The target is a DUF4365 domain-containing protein from Gammaproteobacteria. Its site is assembled from several helices and the loops beside them, and it presents a mixture of aromatic, polar and charged side chains.

The target sequence is: MKPQFSEFTYGYTVVEELTRNYRFTAVPTFPTLIEEGRDGGGYDVQVEIQGLPFFLQFKRSDYLGRSNAKYHHVFGSSYYRFNLHALRHSKQHNLLIHLERCGNPVFYVAPKFHTNVELHNNYFSRSVARNSIWVAPTEIGNLPDDDEHSICFNQSESQVYFCSEPKPVEHRMSFKTDALERYVSIFKERNGYRQFHKDNWEELYDQMLYVFQKHDSLGFGKLSRYLDEDENVITKTAKLSRLAFGADMVVYES

The starting design, a helical minibinder of 65 residues, is: MTEPLRRVYRALMDYALSIILQGIDEEELRELLEIAERLLRLFNFSEEDIREILRMIEEEWERHR

Predicted complex (target, then binder):
Amino acid sequence: MKPQFSEFTYGYTVVEELTRNYRFTAVPTFPTLIEEGRDGGGYDVQVEIQGLPFFLQFKRSDYLGRSNAKYHHVFGSSYYRFNLHALRHSKQHNLLIHLERCGNPVFYVAPKFHTNVELHNNYFSRSVARNSIWVAPTEIGNLPDDDEHSICFNQSESQVYFCSEPKPVEHRMSFKTDALERYVSIFKERNGYRQFHKDNWEELYDQMLYVFQKHDSLGFGKLSRYLDEDENVITKTAKLSRLAFGADMVVYES
Amino acid sequence: MTEPLRRVYRALMDYALSIILQGIDEEELRELLEIAERLLRLFNFSEEDIREILRMIEEEWERHR
């Protein structure tokens, strides 16, 4: 069963919850163009934002509730599924894997629900983020071919599969209630944490351009006209994340 | 407009601009407008504000065709 809400609607509810309850700051990609609106209010993205950027690609979850669903016998119950873009159409999975391997927190984020009623209830109870599965691209690994692939999972996340073979996903890092600070601490220990200031942002931006050009040189050529080198580096990084990586950048402030 | 509604508006316009800049056709624009309308109704925007915001998205698409 297809979800009743868009990826954007879902993603907005996650980001808002993160900014209100979890010490994140959302970074807009077009702050000056947004000012052309009803209230004329724009953001100035602060070059001095300090924290750990997270890169989140939001997905919608199909719900498979029938006993004749393809993997019902594997899960023993209903389950959810989100799709990965086929590599013949999008290099984003390869970009996200490489970005994560460079020492950045990167996740596919998908809901453990599919209806508008469930979305509303989770949003008003501040439980969207914890009622979502958070899957790092490296937990999935490289895709075996250029076709479309899916991740299937149950409500408890006790079973998470790459559905094309199927094979288990080594799902080690999941957001559960109050797990974020533990994840950040573990991530810093494994990957090193540097206080982000202007020079660190420039390094991240250059790293992301390198990753983009390496895996999708055609897309890099098309996108370059939208990257204003005089633009605030944090804004440029958020823009590059959205346009090239299909990911929203949110900064966990320390 | 209240601050919660301003946040929704800003996020929506930021998203819509990202989609428009990817070079969408008229059917894709219609899908974008449907997404926008559902979001604005979720957050209880007035019918007048919804209509104006959808018009603004259409105008940006025309500028970038």

The binder's first helix runs past target Y12 and F8, the loop around T29 and F30, and on to R242 and Y226. Its second helix meets target S6, F8, T9, Y12 and Y123. All structures here are modeled, and every statement about binding is a prediction from a computed interface score, not a measurement. Each mutant is built from and compared with the template, the highest-ranked design at that point, which is initially the starting design.

The first mutant combines M13->Q and D14->F. Binder M13 only grazes target I34, whereas D14 lies against target P28, T29 and I34, hydrogen bonds to the T29 side chain and the backbone of T29 and F30, and forms a salt bridge with R242. Predicted affinity decreases sharply. No reliable bound arrangement emerges, probably because phenylalanine cannot reproduce the polar bonds of aspartate, although the two swaps are not separated.

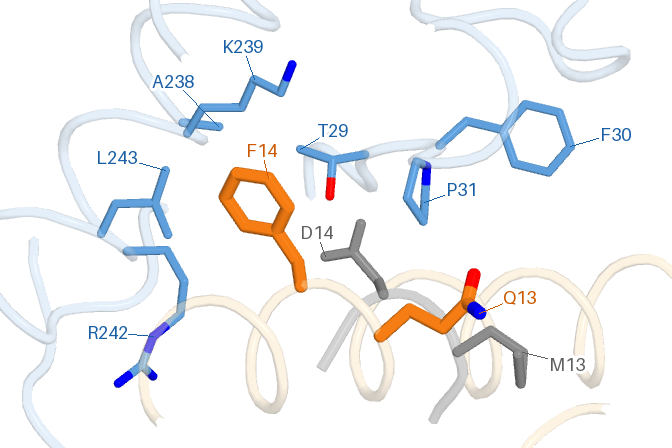
D14->F and M13->Q near target T29, F30 and R242, with old side chains in gray, new ones in orange and target residues in blue. Throughout, dashed lines are the polar contacts of just the one model drawn; the discussion ignores those that don't recur across predictions.

The next pairs Y15->M with L39->Q. Both original residues rest on target F8, and L39 also touches T9. The calculation strongly disfavors this mutant and cannot place it with confidence. Removing a ring and adding a polar amide plausibly spoils the hydrophobic cover over F8.

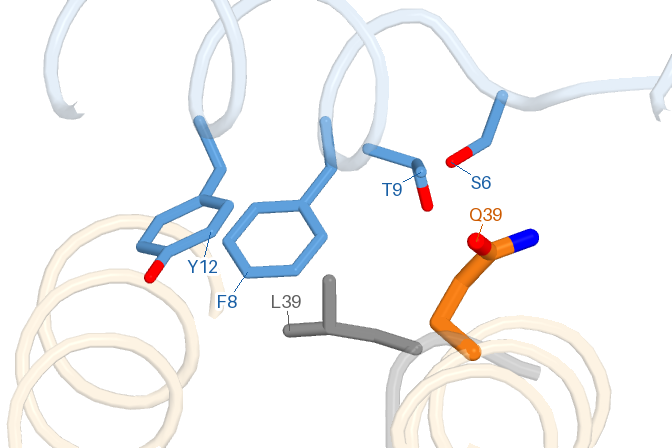
L39->Q beside target S6, F8, T9 and Y12.

D14->W and L21->Y together replace the loop-binding aspartate and a leucine that touches target F30 and Y226. The result is far inferior by the score. Again the binder's position is uncertain, so lost polar bonds and added bulk both remain possible causes.

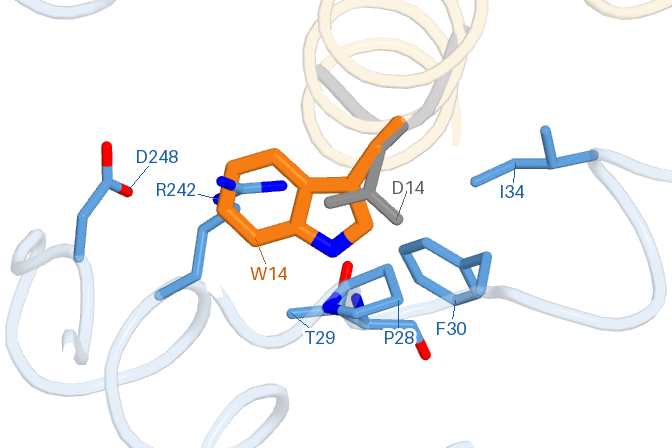
D14->W laid onto the template's pose, near target P28, T29, F30 and R242.

D14->S alters the same aspartate, and it comes with L42->H, at a leucine that just brushes target T9. The predicted effect is negative. S14 keeps a hydrogen bond to target T29 but lacks the backbone bonds and the salt bridge, while H42 finds no stable partner. The binder shifts, and its R7 loses a salt bridge to target E16. A hydroxyl seems an incomplete substitute for the carboxylate, though the histidine may share the blame.

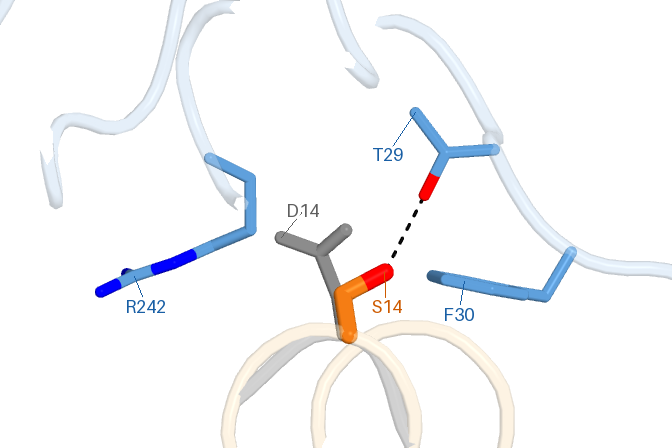
D14->S with target T29, F30 and R242, the old binder laid onto the new pose.

The single swap I35->E changes a second-helix residue that sits against target S6 and F8. Predicted affinity decreases. The glutamate hydrogen bonds to S6 but leaves F8, and the binder again shifts and loses its salt bridge to target E16. The new bond apparently does not repay the lost nonpolar contact.

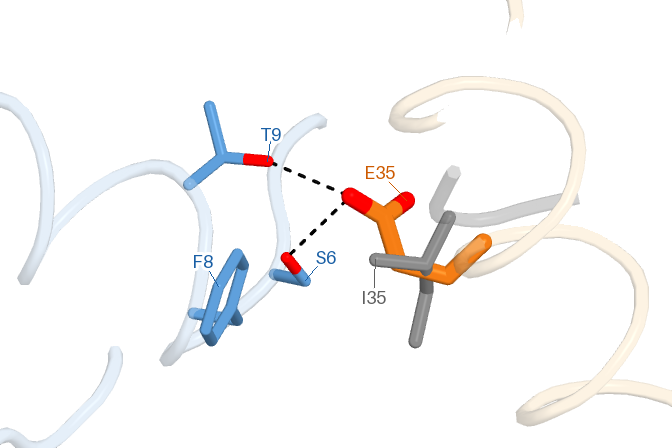
I35->E next to target S6, F8 and T9.

L21->V shortens the side chain that meets target F30 and Y226. This mutant is far superior by the score and becomes the template. Valine retains both aromatic partners and adds target L243, which suggests that a compact side chain, branched close to the backbone, fits this hydrophobic patch better than leucine.

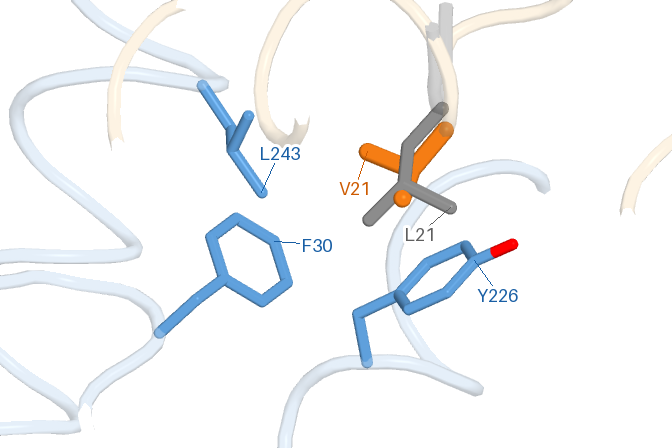
L21->V among target F30, Y226 and L243.

That valine, in contact with target F30, Y226 and L243, then undergoes V21->I, alongside L42->F at a leucine that only skims target T9 and L119. The calculation favors the pair, and both swaps are carried forward. I21 stays against F30 and Y226 and adds a hydrogen bond from its backbone to Y226, while F42 settles on target T9, L119 and H120. The larger ring likely fills space that leucine hardly reaches, but either swap could supply the gain.

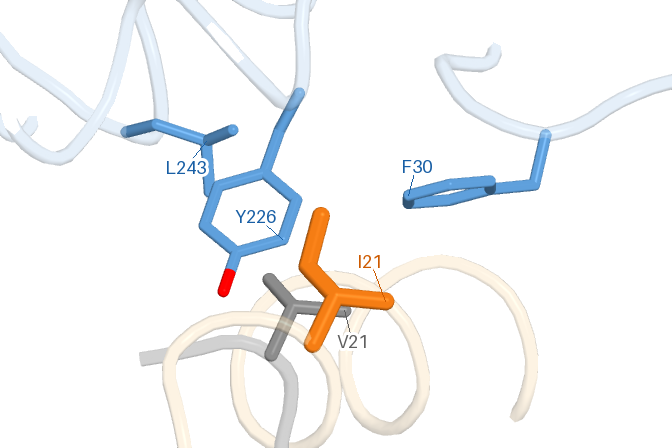
V21->I with target F30, Y226 and L243.

Y15->G removes the binder ring that leans on target F8. The predicted effect is strongly negative, and the model yields no dependable complex. Glycine offers F8 no side chain and also tends to destabilize helices, so both packing and fold may suffer.

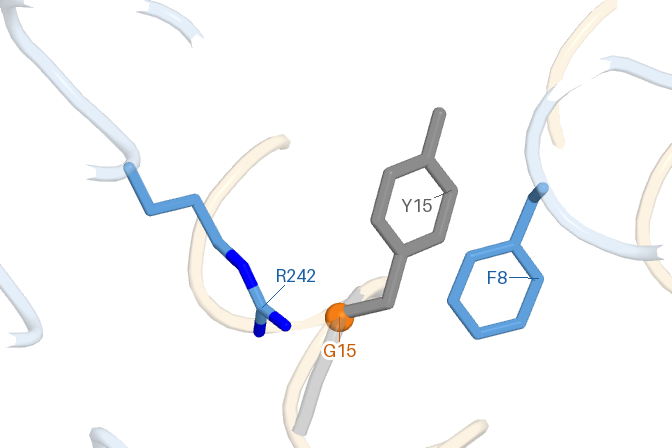
Y15->G laid onto the template's pose, beside target F8 and R242.

F42->Q puts an amide in place of the ring lying on target T9, L119 and H120. Predicted affinity decreases greatly. Glutamine exchanges those contacts for a hydrogen bond to target N116, and binder I35 loses touch with target F8. Because this swap stands alone, it supports the inference that the patch rewards a broad nonpolar surface.

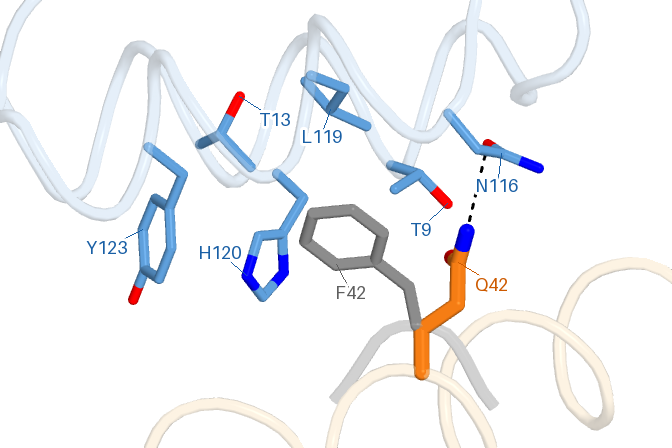
F42->Q facing target T9, N116, L119 and H120.

R38->E reverses the charge of a binder residue that makes only glancing contact with target Q4. The predicted effect is positive, and the swap joins the template. E38 lies against target F5 and S6 and hydrogen bonds to the S6 backbone and the S6 and T9 side chains. Binder L39 and F42 gain contacts with target Y12 and T13, respectively, although binder L12 leaves F8. A carboxylate probably suits this spot because it can accept bonds from the hydroxyls and the exposed backbone amide near the start of a target helix.

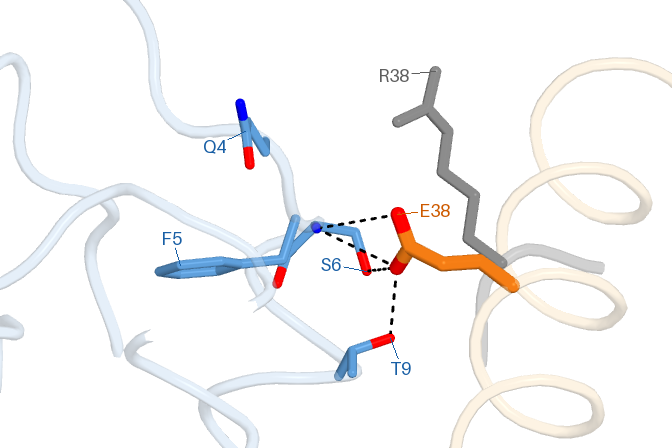
R38->E alongside target Q4, F5, S6 and T9.

Y15->L substitutes an aliphatic side chain for the tyrosine on target F8. The mutant is inferior by the score. Leucine still reaches F8, but binder L39 loses its contact with target Y12. Together with the methionine and glycine mutants, this suggests that the size or flat face of the ring matters beyond simple hydrophobicity.

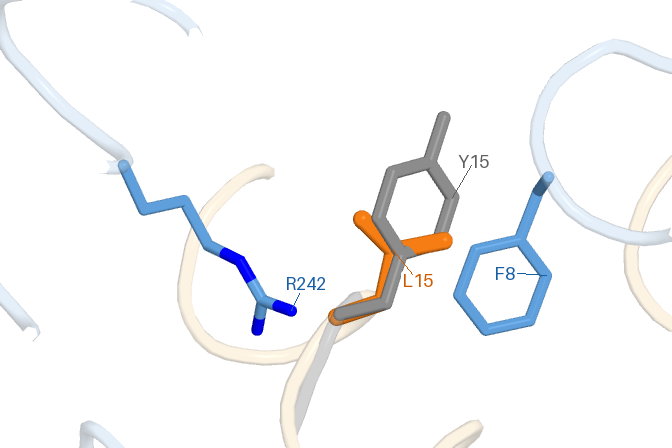
Y15->L near target F8 and R242.

D14->W now appears with L17->M, changing the aspartate bonded to target T29, F30 and R242 and a leucine that touches target F30 and L33. The calculation disfavors this combination. Tryptophan rests against T29, F30 and R242 without the former polar bonds, M17 makes no lasting contact, and the salt bridge from binder R7 to target E16 disappears. The ring can thus be accommodated in this template, but both swaps appear to loosen the hold on the loop.

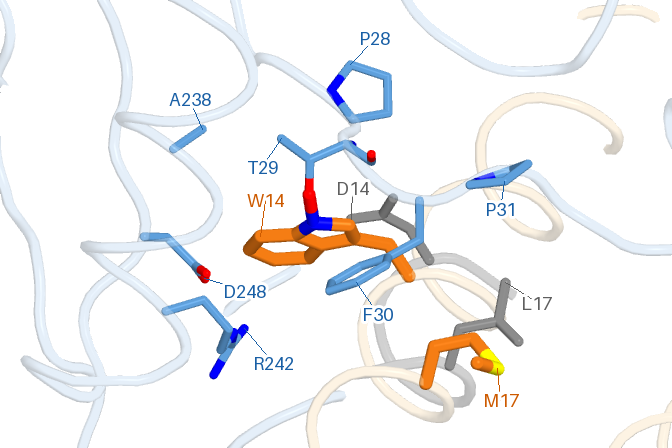
D14->W and L17->M by target P28, T29, F30 and R242.

Another mutant joins S18->E, at a serine adjoining target R242, with E38->Y, at the glutamate bonded to target S6 and T9. Predicted affinity decreases. E18 gains a salt bridge to R242, and Y38 touches target F5 and T9 and hydrogen bonds to N116, yet the bonds to S6 and T9 are gone. Their loss may outweigh the additions, though the effect of E18 alone is unknown.

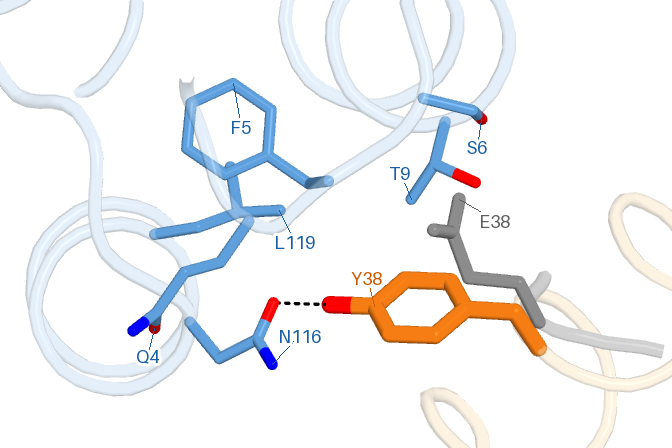
E38->Y amid target F5, S6, T9 and N116.

L29->H and W61->F lie in the binder's second and third helices, where neither original residue has a persistent target contact. By the score, the mutant is far inferior. The new residues do not engage the target either, but the binder moves, and its R7, V8 and D14 lose contact with target E16, Y12 and P28, respectively. Contacts at the swapped positions do not explain the result; disturbed packing within the binder is one possibility.

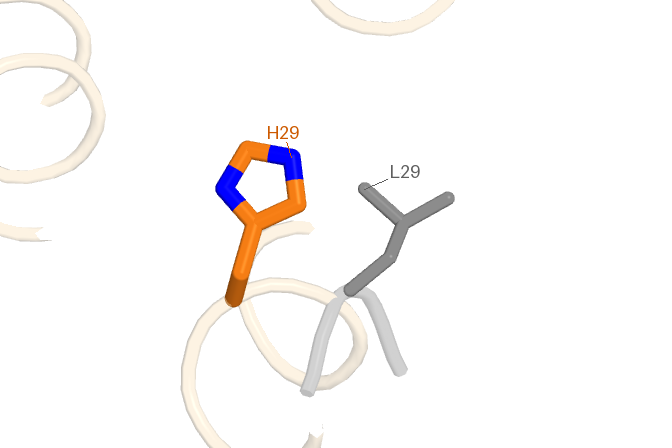
L29->H with the old binder laid onto the new pose and no target residue close enough to draw.

I21->V and L39->A shrink two side chains, the first touching target F30, Y226 and L243 and the second touching target F8, T9 and Y12. Predicted affinity increases, and both swaps are kept. V21 holds F30 and Y226, and A39 retains only F8. Elsewhere, binder L12 regains target F8, binder F43 reaches T9, and the backbone of binder Q22 hydrogen bonds to target R225, while binder I35 withdraws from S6 and F8. The smaller side chains may let the helices seat a little differently, although neither swap can be credited alone.

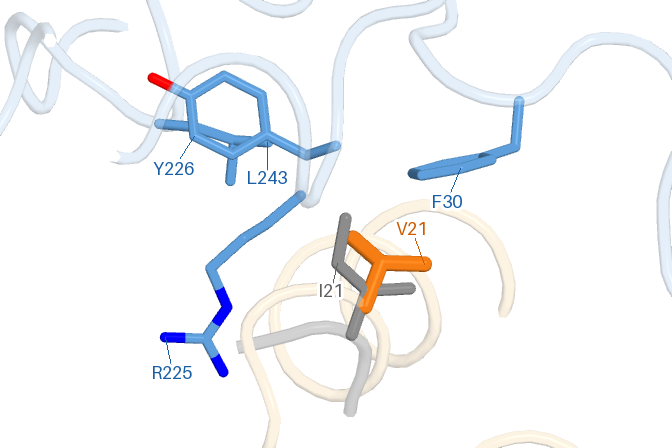
I21->V close to target F30, R225, Y226 and L243.

This last mutant is the best of the series and is far superior to the starting design by the score, with a confidently modeled interface. Its net swaps are L21->V, R38->E, L39->A and L42->F.

Its sequence is: MTEPLRRVYRALMDYALSIIVQGIDEEELRELLEIAEEALRFFNFSEEDIREILRMIEEEWERHR

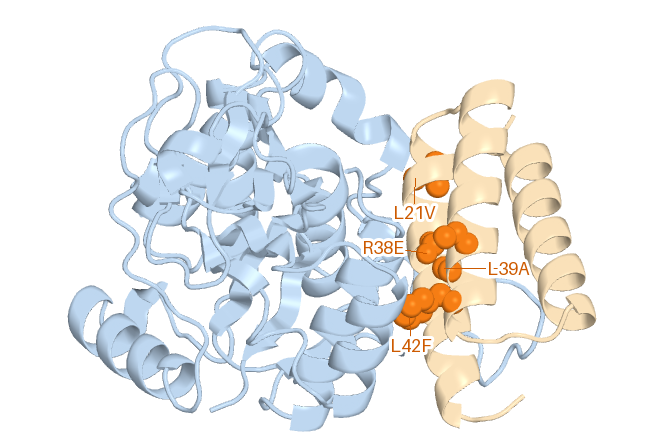
The whole final complex, with the target in pale blue, the binder in pale orange and side chains that differ from the start as orange spheres.

Overall, the predictions favor a binder that combines two acidic anchors with closely fitted nonpolar contacts. On the first helix, they favor aspartate at 14 for the target's T29 and F30 loop and R242, tyrosine at 15 against target F8, and a beta-branched residue such as valine at 21 against target F30 and Y226. On the second, they favor glutamate at 38 for target S6 and T9, and phenylalanine at 42 for target T9, L119 and H120. Alanine suffices at 39, at least alongside V21. Binder V8, A11 and F43 cover target Y12 in the best model, but these positions are never varied.

The calculations disfavor mutants that replace either acidic anchor, remove the ring at 15 or 42, or introduce polar side chains at 35 or 39 beside target F8, though several of these swaps are seen only in pairs. They also caution against changing binder L29 and W61 together, even though neither steadily touches the target. A new hydrogen bond or salt bridge is not by itself a predicted gain, since several mutants acquire one while giving up established contacts and rank lower.